# Nanobody mutants against a Bacteroidota isomerase domain protein

The target is a glucosamine/galactosamine-6-phosphate isomerase domain-containing protein from Bacteroidota.

Target sequence: MRIIEFEEIYQMGQKAFSIVMDEIEHNPQLLLCAATGSSPLPLYRNLAEEAKKRTALFEQLRIIPLDEWVGLPSSKGSCNAFLQKHILRPLMVAQQRYFPFNLETENLEEECLRIQAMVKEQGPIDLCILGLGKNGHLGFNEPANELQPHCHIADLTMESQQHSMIMDASTKPTRGITLGIQDILSSRRILLMVSGSGKEEAKKQLLSTEINPQCPASLLWKHDNVDCLVVRQN

Starting nanobody, numbered sequentially along the chain: EVQLLESGGGEVQPGGSLRLSCAASGFTFSDYPMHWYRQAPGKQREWVSTILSSGLAVYAESVKGRFTISRDNAKNTLYLQMSSLRAEDTAVYYCARVIEGRGGAKVWGQGTLVTVKP

Structure prediction before any mutation:
Amino acid sequence: MRIIEFEEIYQMGQKAFSIVMDEIEHNPQLLLCAATGSSPLPLYRNLAEEAKKRTALFEQLRIIPLDEWVGLPSSKGSCNAFLQKHILRPLMVAQQRYFPFNLETENLEEECLRIQAMVKEQGPIDLCILGLGKNGHLGFNEPANELQPHCHIADLTMESQQHSMIMDASTKPTRGITLGIQDILSSRRILLMVSGSGKEEAKKQLLSTEINPQCPASLLWKHDNVDCLVVRQN
Amino acid sequence: EVQLLESGGGEVQPGGSLRLSCAASGFTFSDYPMHWYRQAPGKQREWVSTILSSGLAVYAESVKGRFTISRDNAKNTLYLQMSSLRAEDTAVYYCARVIEGRGGAKVWGQGTLVTVKP
Repeated sequence: MRIIEFEEIYQMGQKAFSIVMDEIEHNPQLLLCAATGSSPLPLYRNLAEEAKKRTALFEQLRIIPLDEWVGLPSSKGSCNAFLQKHILRPLMVAQQRYFPFNLETENLEEECLRIQAMVKEQGPIDLCILGLGKNGHLGFNEPANELQPHCHIADLTMESQQHSMIMDASTKPTRGITLGIQDILSSRRILLMVSGSGKEEAKKQLLSTEINPQCPASLLWKHDNVDCLVVRQN
Repeated sequence: EVQLLESGGGEVQPGGSLRLSCAASGFTFSDYPMHWYRQAPGKQREWVSTILSSGLAVYAESVKGRFTISRDNAKNTLYLQMSSLRAEDTAVYYCARVIEGRGGAKVWGQGTLVTVKP
């Protein structure tokens, strides 16, 4: 794990941008697994600005979401809506190169199997963009005695149920669909972006190098190609 | 080829101080986070502190405010300044580095014994 610390979030965004651009330039058909949230936003904004200058740069890019809320009453606040707004439309990524979760299905376990098969067919995931949860979660891989290896339905912690993306929902979701910890670890490269308040305990657990499923991010120490970009909290 | 060699352990009274050193070789020391661990008799090895290449340090709650981790990248040396020592700090202290591409495996030094007399 390569750990780089920044004073300001825009500096983290610039470093993340340089990493992603290097990967895309070497592999234009890159399969990008993209997390939502505030930490990766500076990266996505930098990519959007670059797309304005080079309109065809991302045309072969492929996108898979990391996770999605289950039971959200409208598309507003969804991970799909976030990715459409910040990545797909600005980068002009065609919908046939986007592999979203289908939560209109009656059988969520079959959807997890469909996603697992799709990742095997389209994969490996070339670059996985992650944020760090306050409790150390990755996607909806919440603290547990044992983490799920593949795509699954997760019960959300109270922290995840209070996420800003869903604050305006009439009914807050209690479950999510997520790629599992082994799906994440099978990525060729992982970019973990850490910013915002309340991350101190999760950061301490990560930096202890102790691999513990009660801190899901600690499993990233098993991976040999991780960049951890951290905004210093003063 | 990666080698870590701890020194500076010894016997000390409660409330006393010790400074541990870890000489590193066989890698570009300045590129890696470095860690201190300890193992008390009959217990599992436990994390004590981590320092990033930048000098950012984090500590286990049991040692925070009493121990200071530092590094000298020019000398390839890791340090642990221990103060206000207590009987529960009695342990073999190890420095460690994570091995890339080995599933989170670590290179350990041989350890240096710290004994705080009751």

All structures and binding outcomes here are computed predictions, and none is an experimental measurement.

1. Gly101His replaces a glycine in the binder's CDR3 that only grazes target Asp224. Predicted affinity falls. The mutant has no reliable pose, so whether added bulk or lost backbone freedom is responsible remains open.

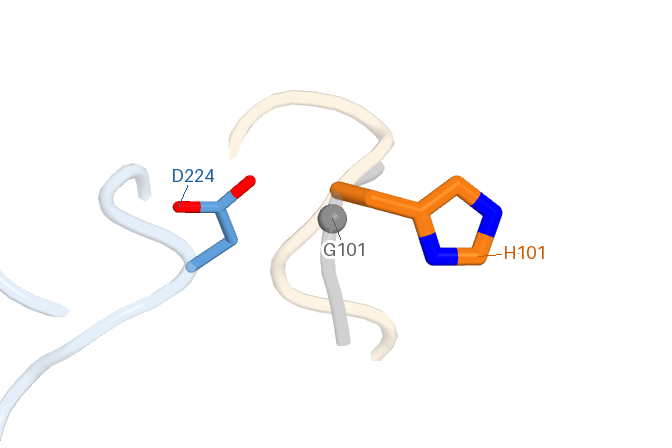
Gly101His near target Asp224, with the old residue in gray, the new one in orange and the target in blue. The close-ups each come from a single predicted structure, whose polar contacts are dashed; the text goes by what most predictions agree on, which may be fewer bonds.

2. Gly101Asp changes the same glycine, while Gly104Lys replaces another in CDR3 whose backbone hydrogen-bonds to that of target Trp221. The mutant is a poorer predicted binder. Its placement is uncertain; repulsion between the new aspartate and target Asp224 is plausible, but the two effects cannot be separated.

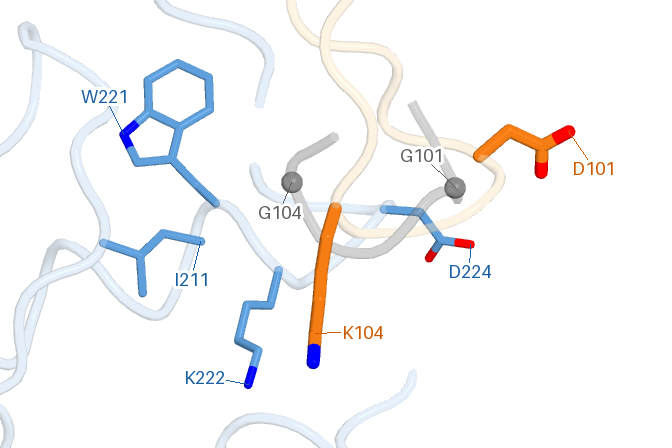
Gly101Asp and Gly104Lys laid onto the parent's pose, with target Ile211, Trp221, Lys222 and Asp224.

3. Leu52Val shortens a CDR2 side chain resting against target Ile3, and Gly103Tyr adds a ring where CDR3 skims target Ile211, Trp221 and Lys222. Predicted affinity rises, and the mutant becomes the parent. Val52 retains the contact with target Ile3, now joined by binder Pro33, while Tyr103 lies against target Lys222. This pair alone does not show which mutation helps.

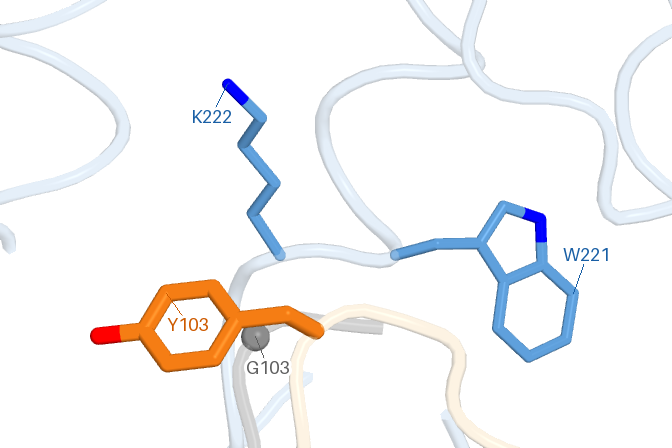
Gly103Tyr with target Trp221 and Lys222.

4. Pro33Leu alters the CDR1 contact with target Ile3, and Val98Ile enlarges a CDR3 residue seated against target Thr209 and Trp221. The result is a large predicted loss. No dependable pose emerges, though either larger side chain could crowd the interface.

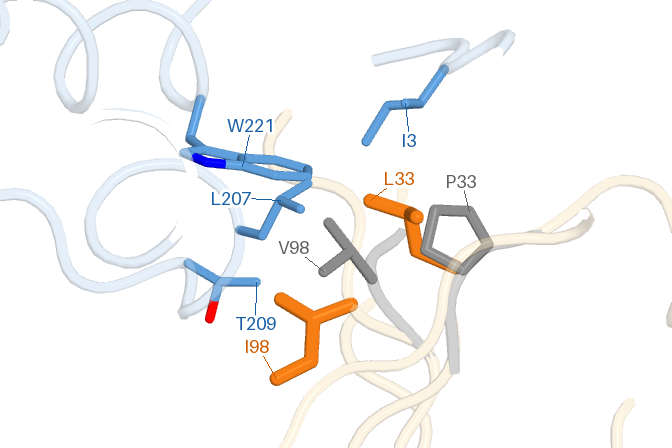
Pro33Leu and Val98Ile laid onto the parent's pose, with target Ile3, Leu207, Thr209 and Trp221.

5. Thr50Met replaces a CDR2 threonine that touches target Leu207 and hydrogen-bonds to its backbone; Gly104Met replaces a glycine now only brushing target Trp221. Predicted affinity decreases sharply. The new contacts are uncertain, but methionine lacks threonine's hydroxyl, and losing that hydrogen bond may contribute.

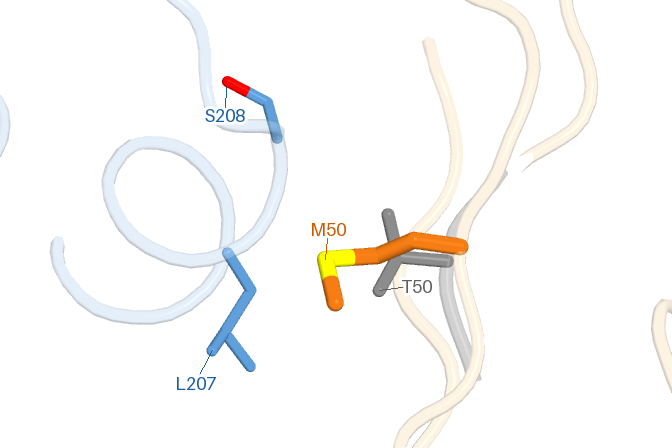
Thr50Met with target Leu207 and Ser208.

6. Thr50Ile and Ser54Gly remove two CDR2 hydroxyls, which bond to the target's Leu207 backbone and Glu5, respectively. The mutant is far inferior by the score. It cannot be placed with confidence, and the loss of either polar anchor, or both, is a plausible cause.

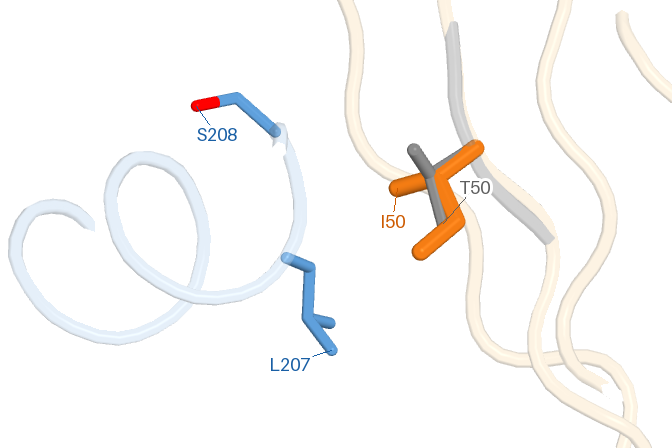
Thr50Ile laid onto the parent's pose, with target Leu207 and Ser208.

7. Tyr103Gly removes the ring lying against target Lys222. Predicted affinity increases, making this mutant the parent. The restored glycine again skims target Ile211, Trp221 and Lys222. Only Leu52Val now differs from the start, so the earlier gain belongs to valine, whose smaller side chain may fit better beside target Ile3.

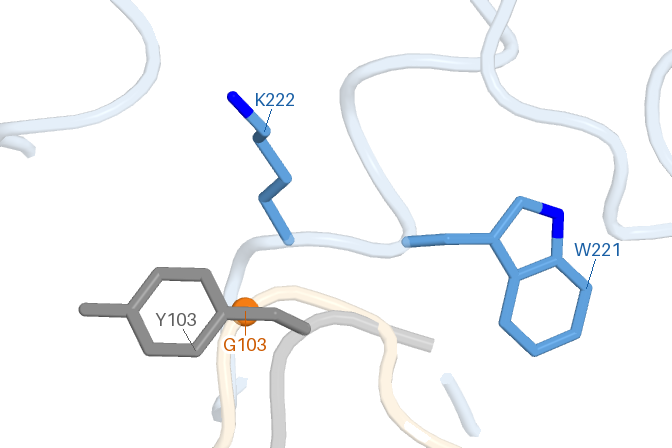
Tyr103Gly with target Trp221 and Lys222.

8. Glu100Gly removes a CDR3 side chain in marginal contact with target Asp224, and Gly103Ile adds bulk near target Ile211, Trp221 and Lys222. Predicted affinity falls. Binder Tyr32 gains contact with target Arg2, and Gly101 forms a backbone hydrogen bond with target Lys222. However, binder Tyr37 loses its bond to the target's Ser208 backbone, while binder Trp47 and Lys106 lose packing against target Lys204 and Thr209, respectively. The new contacts apparently fail to compensate.

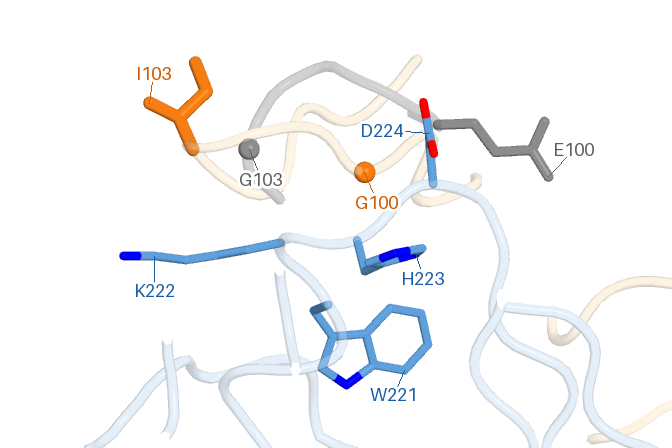
Glu100Gly and Gly103Ile with target Trp221, Lys222, His223 and Asp224.

9. Val98Ile, alone, adds one carbon to the side chain touching target Thr209 and Trp221. A large predicted loss follows. Isoleucine keeps both contacts, and binder Glu100 gains a hydrogen bond to the target's Met1 backbone, so the contacts do not explain the result. A tight limit on size is one possibility.

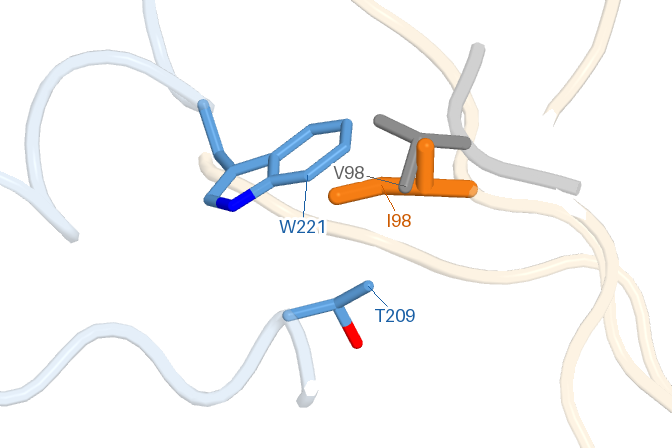
Val98Ile with target Thr209 and Trp221.

10. Asp31Gln changes a CDR1 residue with no persistent target contact, and Ser54Lys replaces the serine that touches and hydrogen-bonds to target Glu5. The mutant is inferior by the score. Neither new residue engages the target steadily. Despite its complementary charge, lysine forms no salt bridge with that glutamate, so the lost serine bond is the likelier cause.

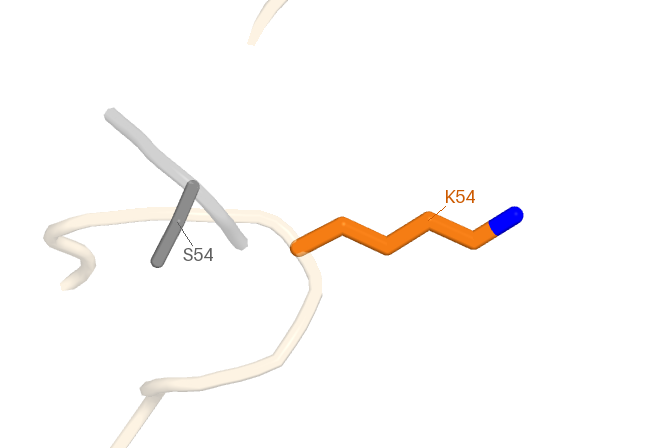
Ser54Lys, with the parent laid onto the mutant's pose and no target residue close enough to draw.

11. Val98Asn puts an amide where valine meets target Thr209 and Trp221, and Gly101Gln adds a side chain near target Asp224. Predicted affinity falls steeply. The pose is unreliable, but asparagine probably suits the tryptophan's nonpolar surface less well than valine does; the glutamine may also contribute.

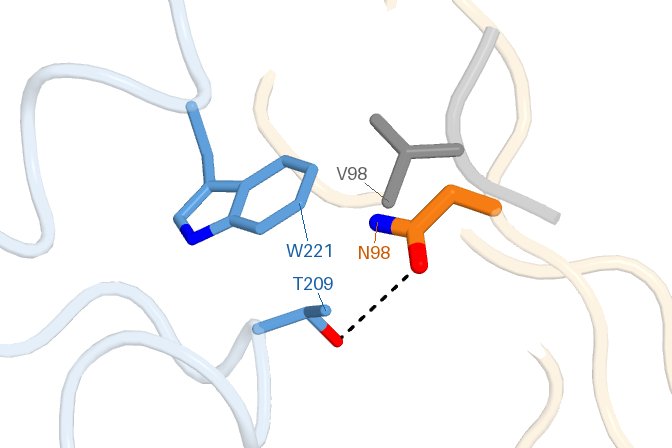
Val98Asn with target Thr209 and Trp221.

12. Asp31Phe places a ring at a position without a steady target partner, while Val98Leu reshapes the side chain against target Thr209 and Trp221. This is a much poorer predicted binder. No trustworthy pose results. A size limit at binder position 98 would fit, although phenylalanine's share is unknown.

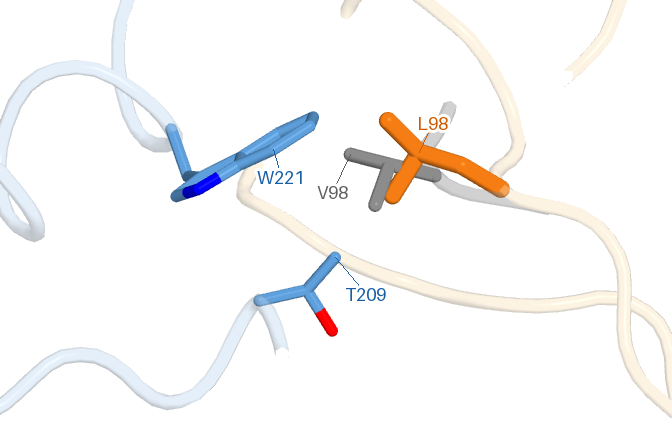
Val98Leu with target Thr209 and Trp221.

13. Pro33Leu and Val98Ile recur, now in the parent with Gly103, where the proline touches target Ile3 and the valine touches target Thr209 and Trp221. Predicted affinity again decreases greatly. The binding geometry is unresolved, but Val98Ile causes a large loss by itself and could suffice here.

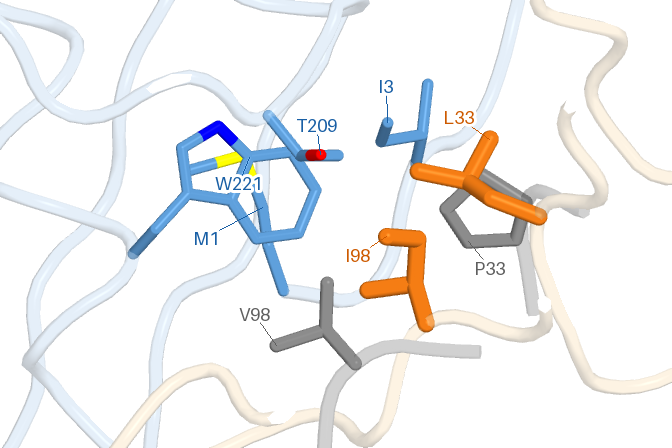
Pro33Leu and Val98Ile with target Met1, Ile3, Thr209 and Trp221.

14. Pro33Gln replaces the proline against target Ile3, and Gly104Arg replaces a glycine lightly touching target Ile211, Trp221 and Lys222. The predicted gain is large, and the mutant becomes the parent. Gln33 keeps the packing and hydrogen-bonds to the target backbone at Met1 and Ile3. Arg104 forms a salt bridge with target Glu210, lies against target Ile211 and Trp221, and bonds to the target backbone at Thr209 and, through its own backbone, Trp221. The binder's Gly103 backbone also bonds to target Asp224, while binder His35 and Val98 lose packing against target Thr209. Both new side chains appear to reach polar groups that proline and glycine cannot, though their separate contributions are unknown.

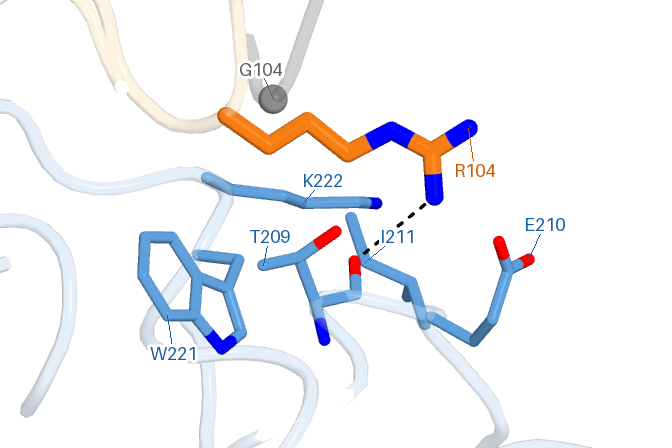
Gly104Arg with target Thr209, Glu210, Ile211, Trp221 and Lys222.

15. Gln33Trp replaces the amide bonded to the backbone of target Met1 and Ile3, and Leu56Asn replaces a CDR2 leucine resting on target Glu5 and Leu207. The mutant is far inferior by the score. Without a dependable pose, lost hydrogen bonds, tryptophan's bulk and reduced nonpolar packing all remain possible causes.

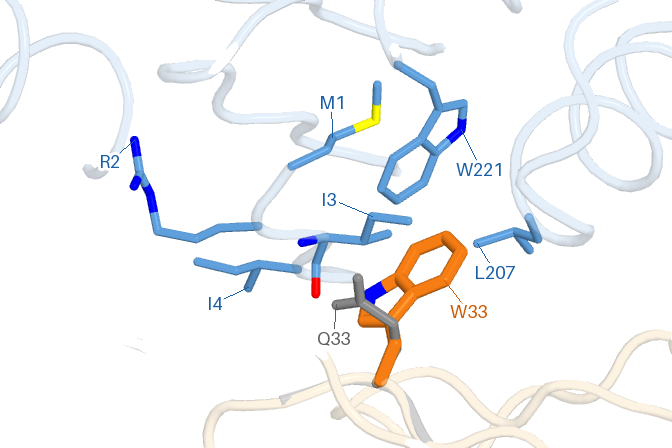
Gln33Trp laid onto the parent's pose, with target Met1, Arg2, Ile3, Ile4, Leu207 and Trp221.

16. Val58Ile enlarges a CDR2 residue against the target's helical Lys204 and Leu207, and Tyr59Ala truncates a neighbor that just reaches the same lysine. Predicted affinity falls sharply. Both positions keep their contacts, leaving the loss unexplained. Isoleucine may crowd the helix, or the tyrosine may support the binder's own structure.

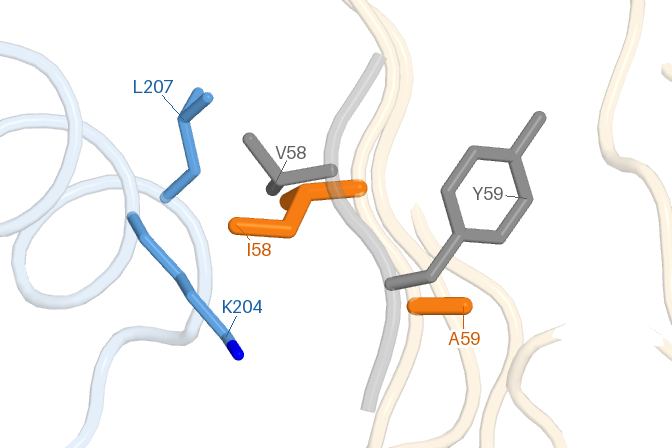
Val58Ile and Tyr59Ala with target Lys204 and Leu207.

17. Gln33Leu exchanges the glutamine bonded to the backbone of target Met1 and Ile3 for a nonpolar residue of similar size. The predicted loss is large. Leucine contacts target Ile3 and Trp221 but cannot make the amide's hydrogen bonds, and binder Gly103 loses its bond to target Asp224. This single mutation suggests that packing cannot substitute for glutamine's polar contacts.

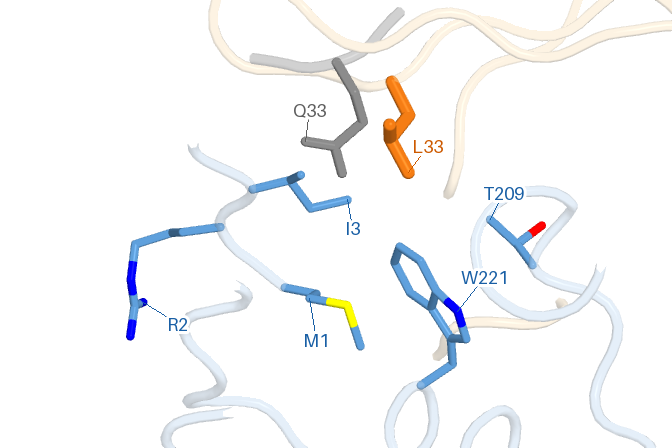
Gln33Leu with target Met1, Arg2, Ile3, Thr209 and Trp221.

The best design is mutant 14, which carries Pro33Gln, Leu52Val and Gly104Arg. It is a far better predicted binder than the start, and its interface is modelled with confidence.

Final sequence: EVQLLESGGGEVQPGGSLRLSCAASGFTFSDYQMHWYRQAPGKQREWVSTIVSSGLAVYAESVKGRFTISRDNAKNTLYLQMSSLRAEDTAVYYCARVIEGRGRAKVWGQGTLVTVKP

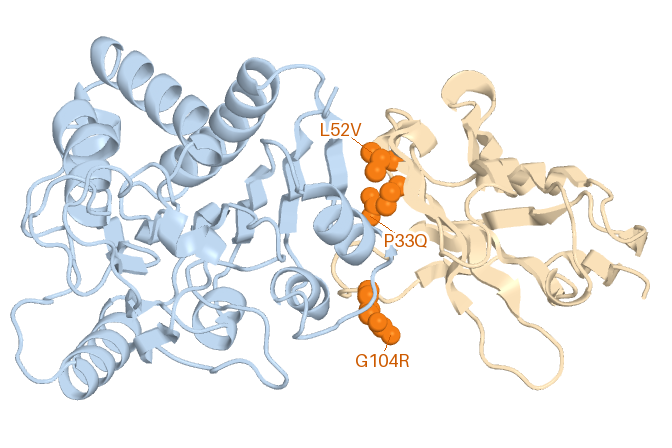
The final complex, with the target in pale blue, the binder in pale orange and the side chains that differ from the start as orange spheres.

Along the target's N-terminal segment, the predictions favor an amide at binder position 33 that bonds to the backbone, and a compact valine at 52 against target Ile3. The best design also retains Ser54's hydroxyl for target Glu5 and pairs Glu100 with target Arg2. At the target helix spanning Lys204 to Ser208, it uses Thr50 for a backbone hydrogen bond, Trp47, Leu56 and Val58 for packing, and Glu61 for a salt bridge, although none of these is tested alone.

Around the target's Thr209 to Ile211 loop and Trp221, the predictions favor valine at binder position 98 and, together with Gln33, arginine at 104, which combines charge, hydrogen bonding and packing. Binder Tyr37 and Lys106 supply hydrogen bonds to target Thr209. The predictions argue against enlarging Val98, making position 33 nonpolar, or adding bulk at Gly101 or Gly103. On the weaker evidence of paired mutations, they also disfavor removing the hydroxyls at 50 and 54 or altering Leu56, Val58 and Tyr59.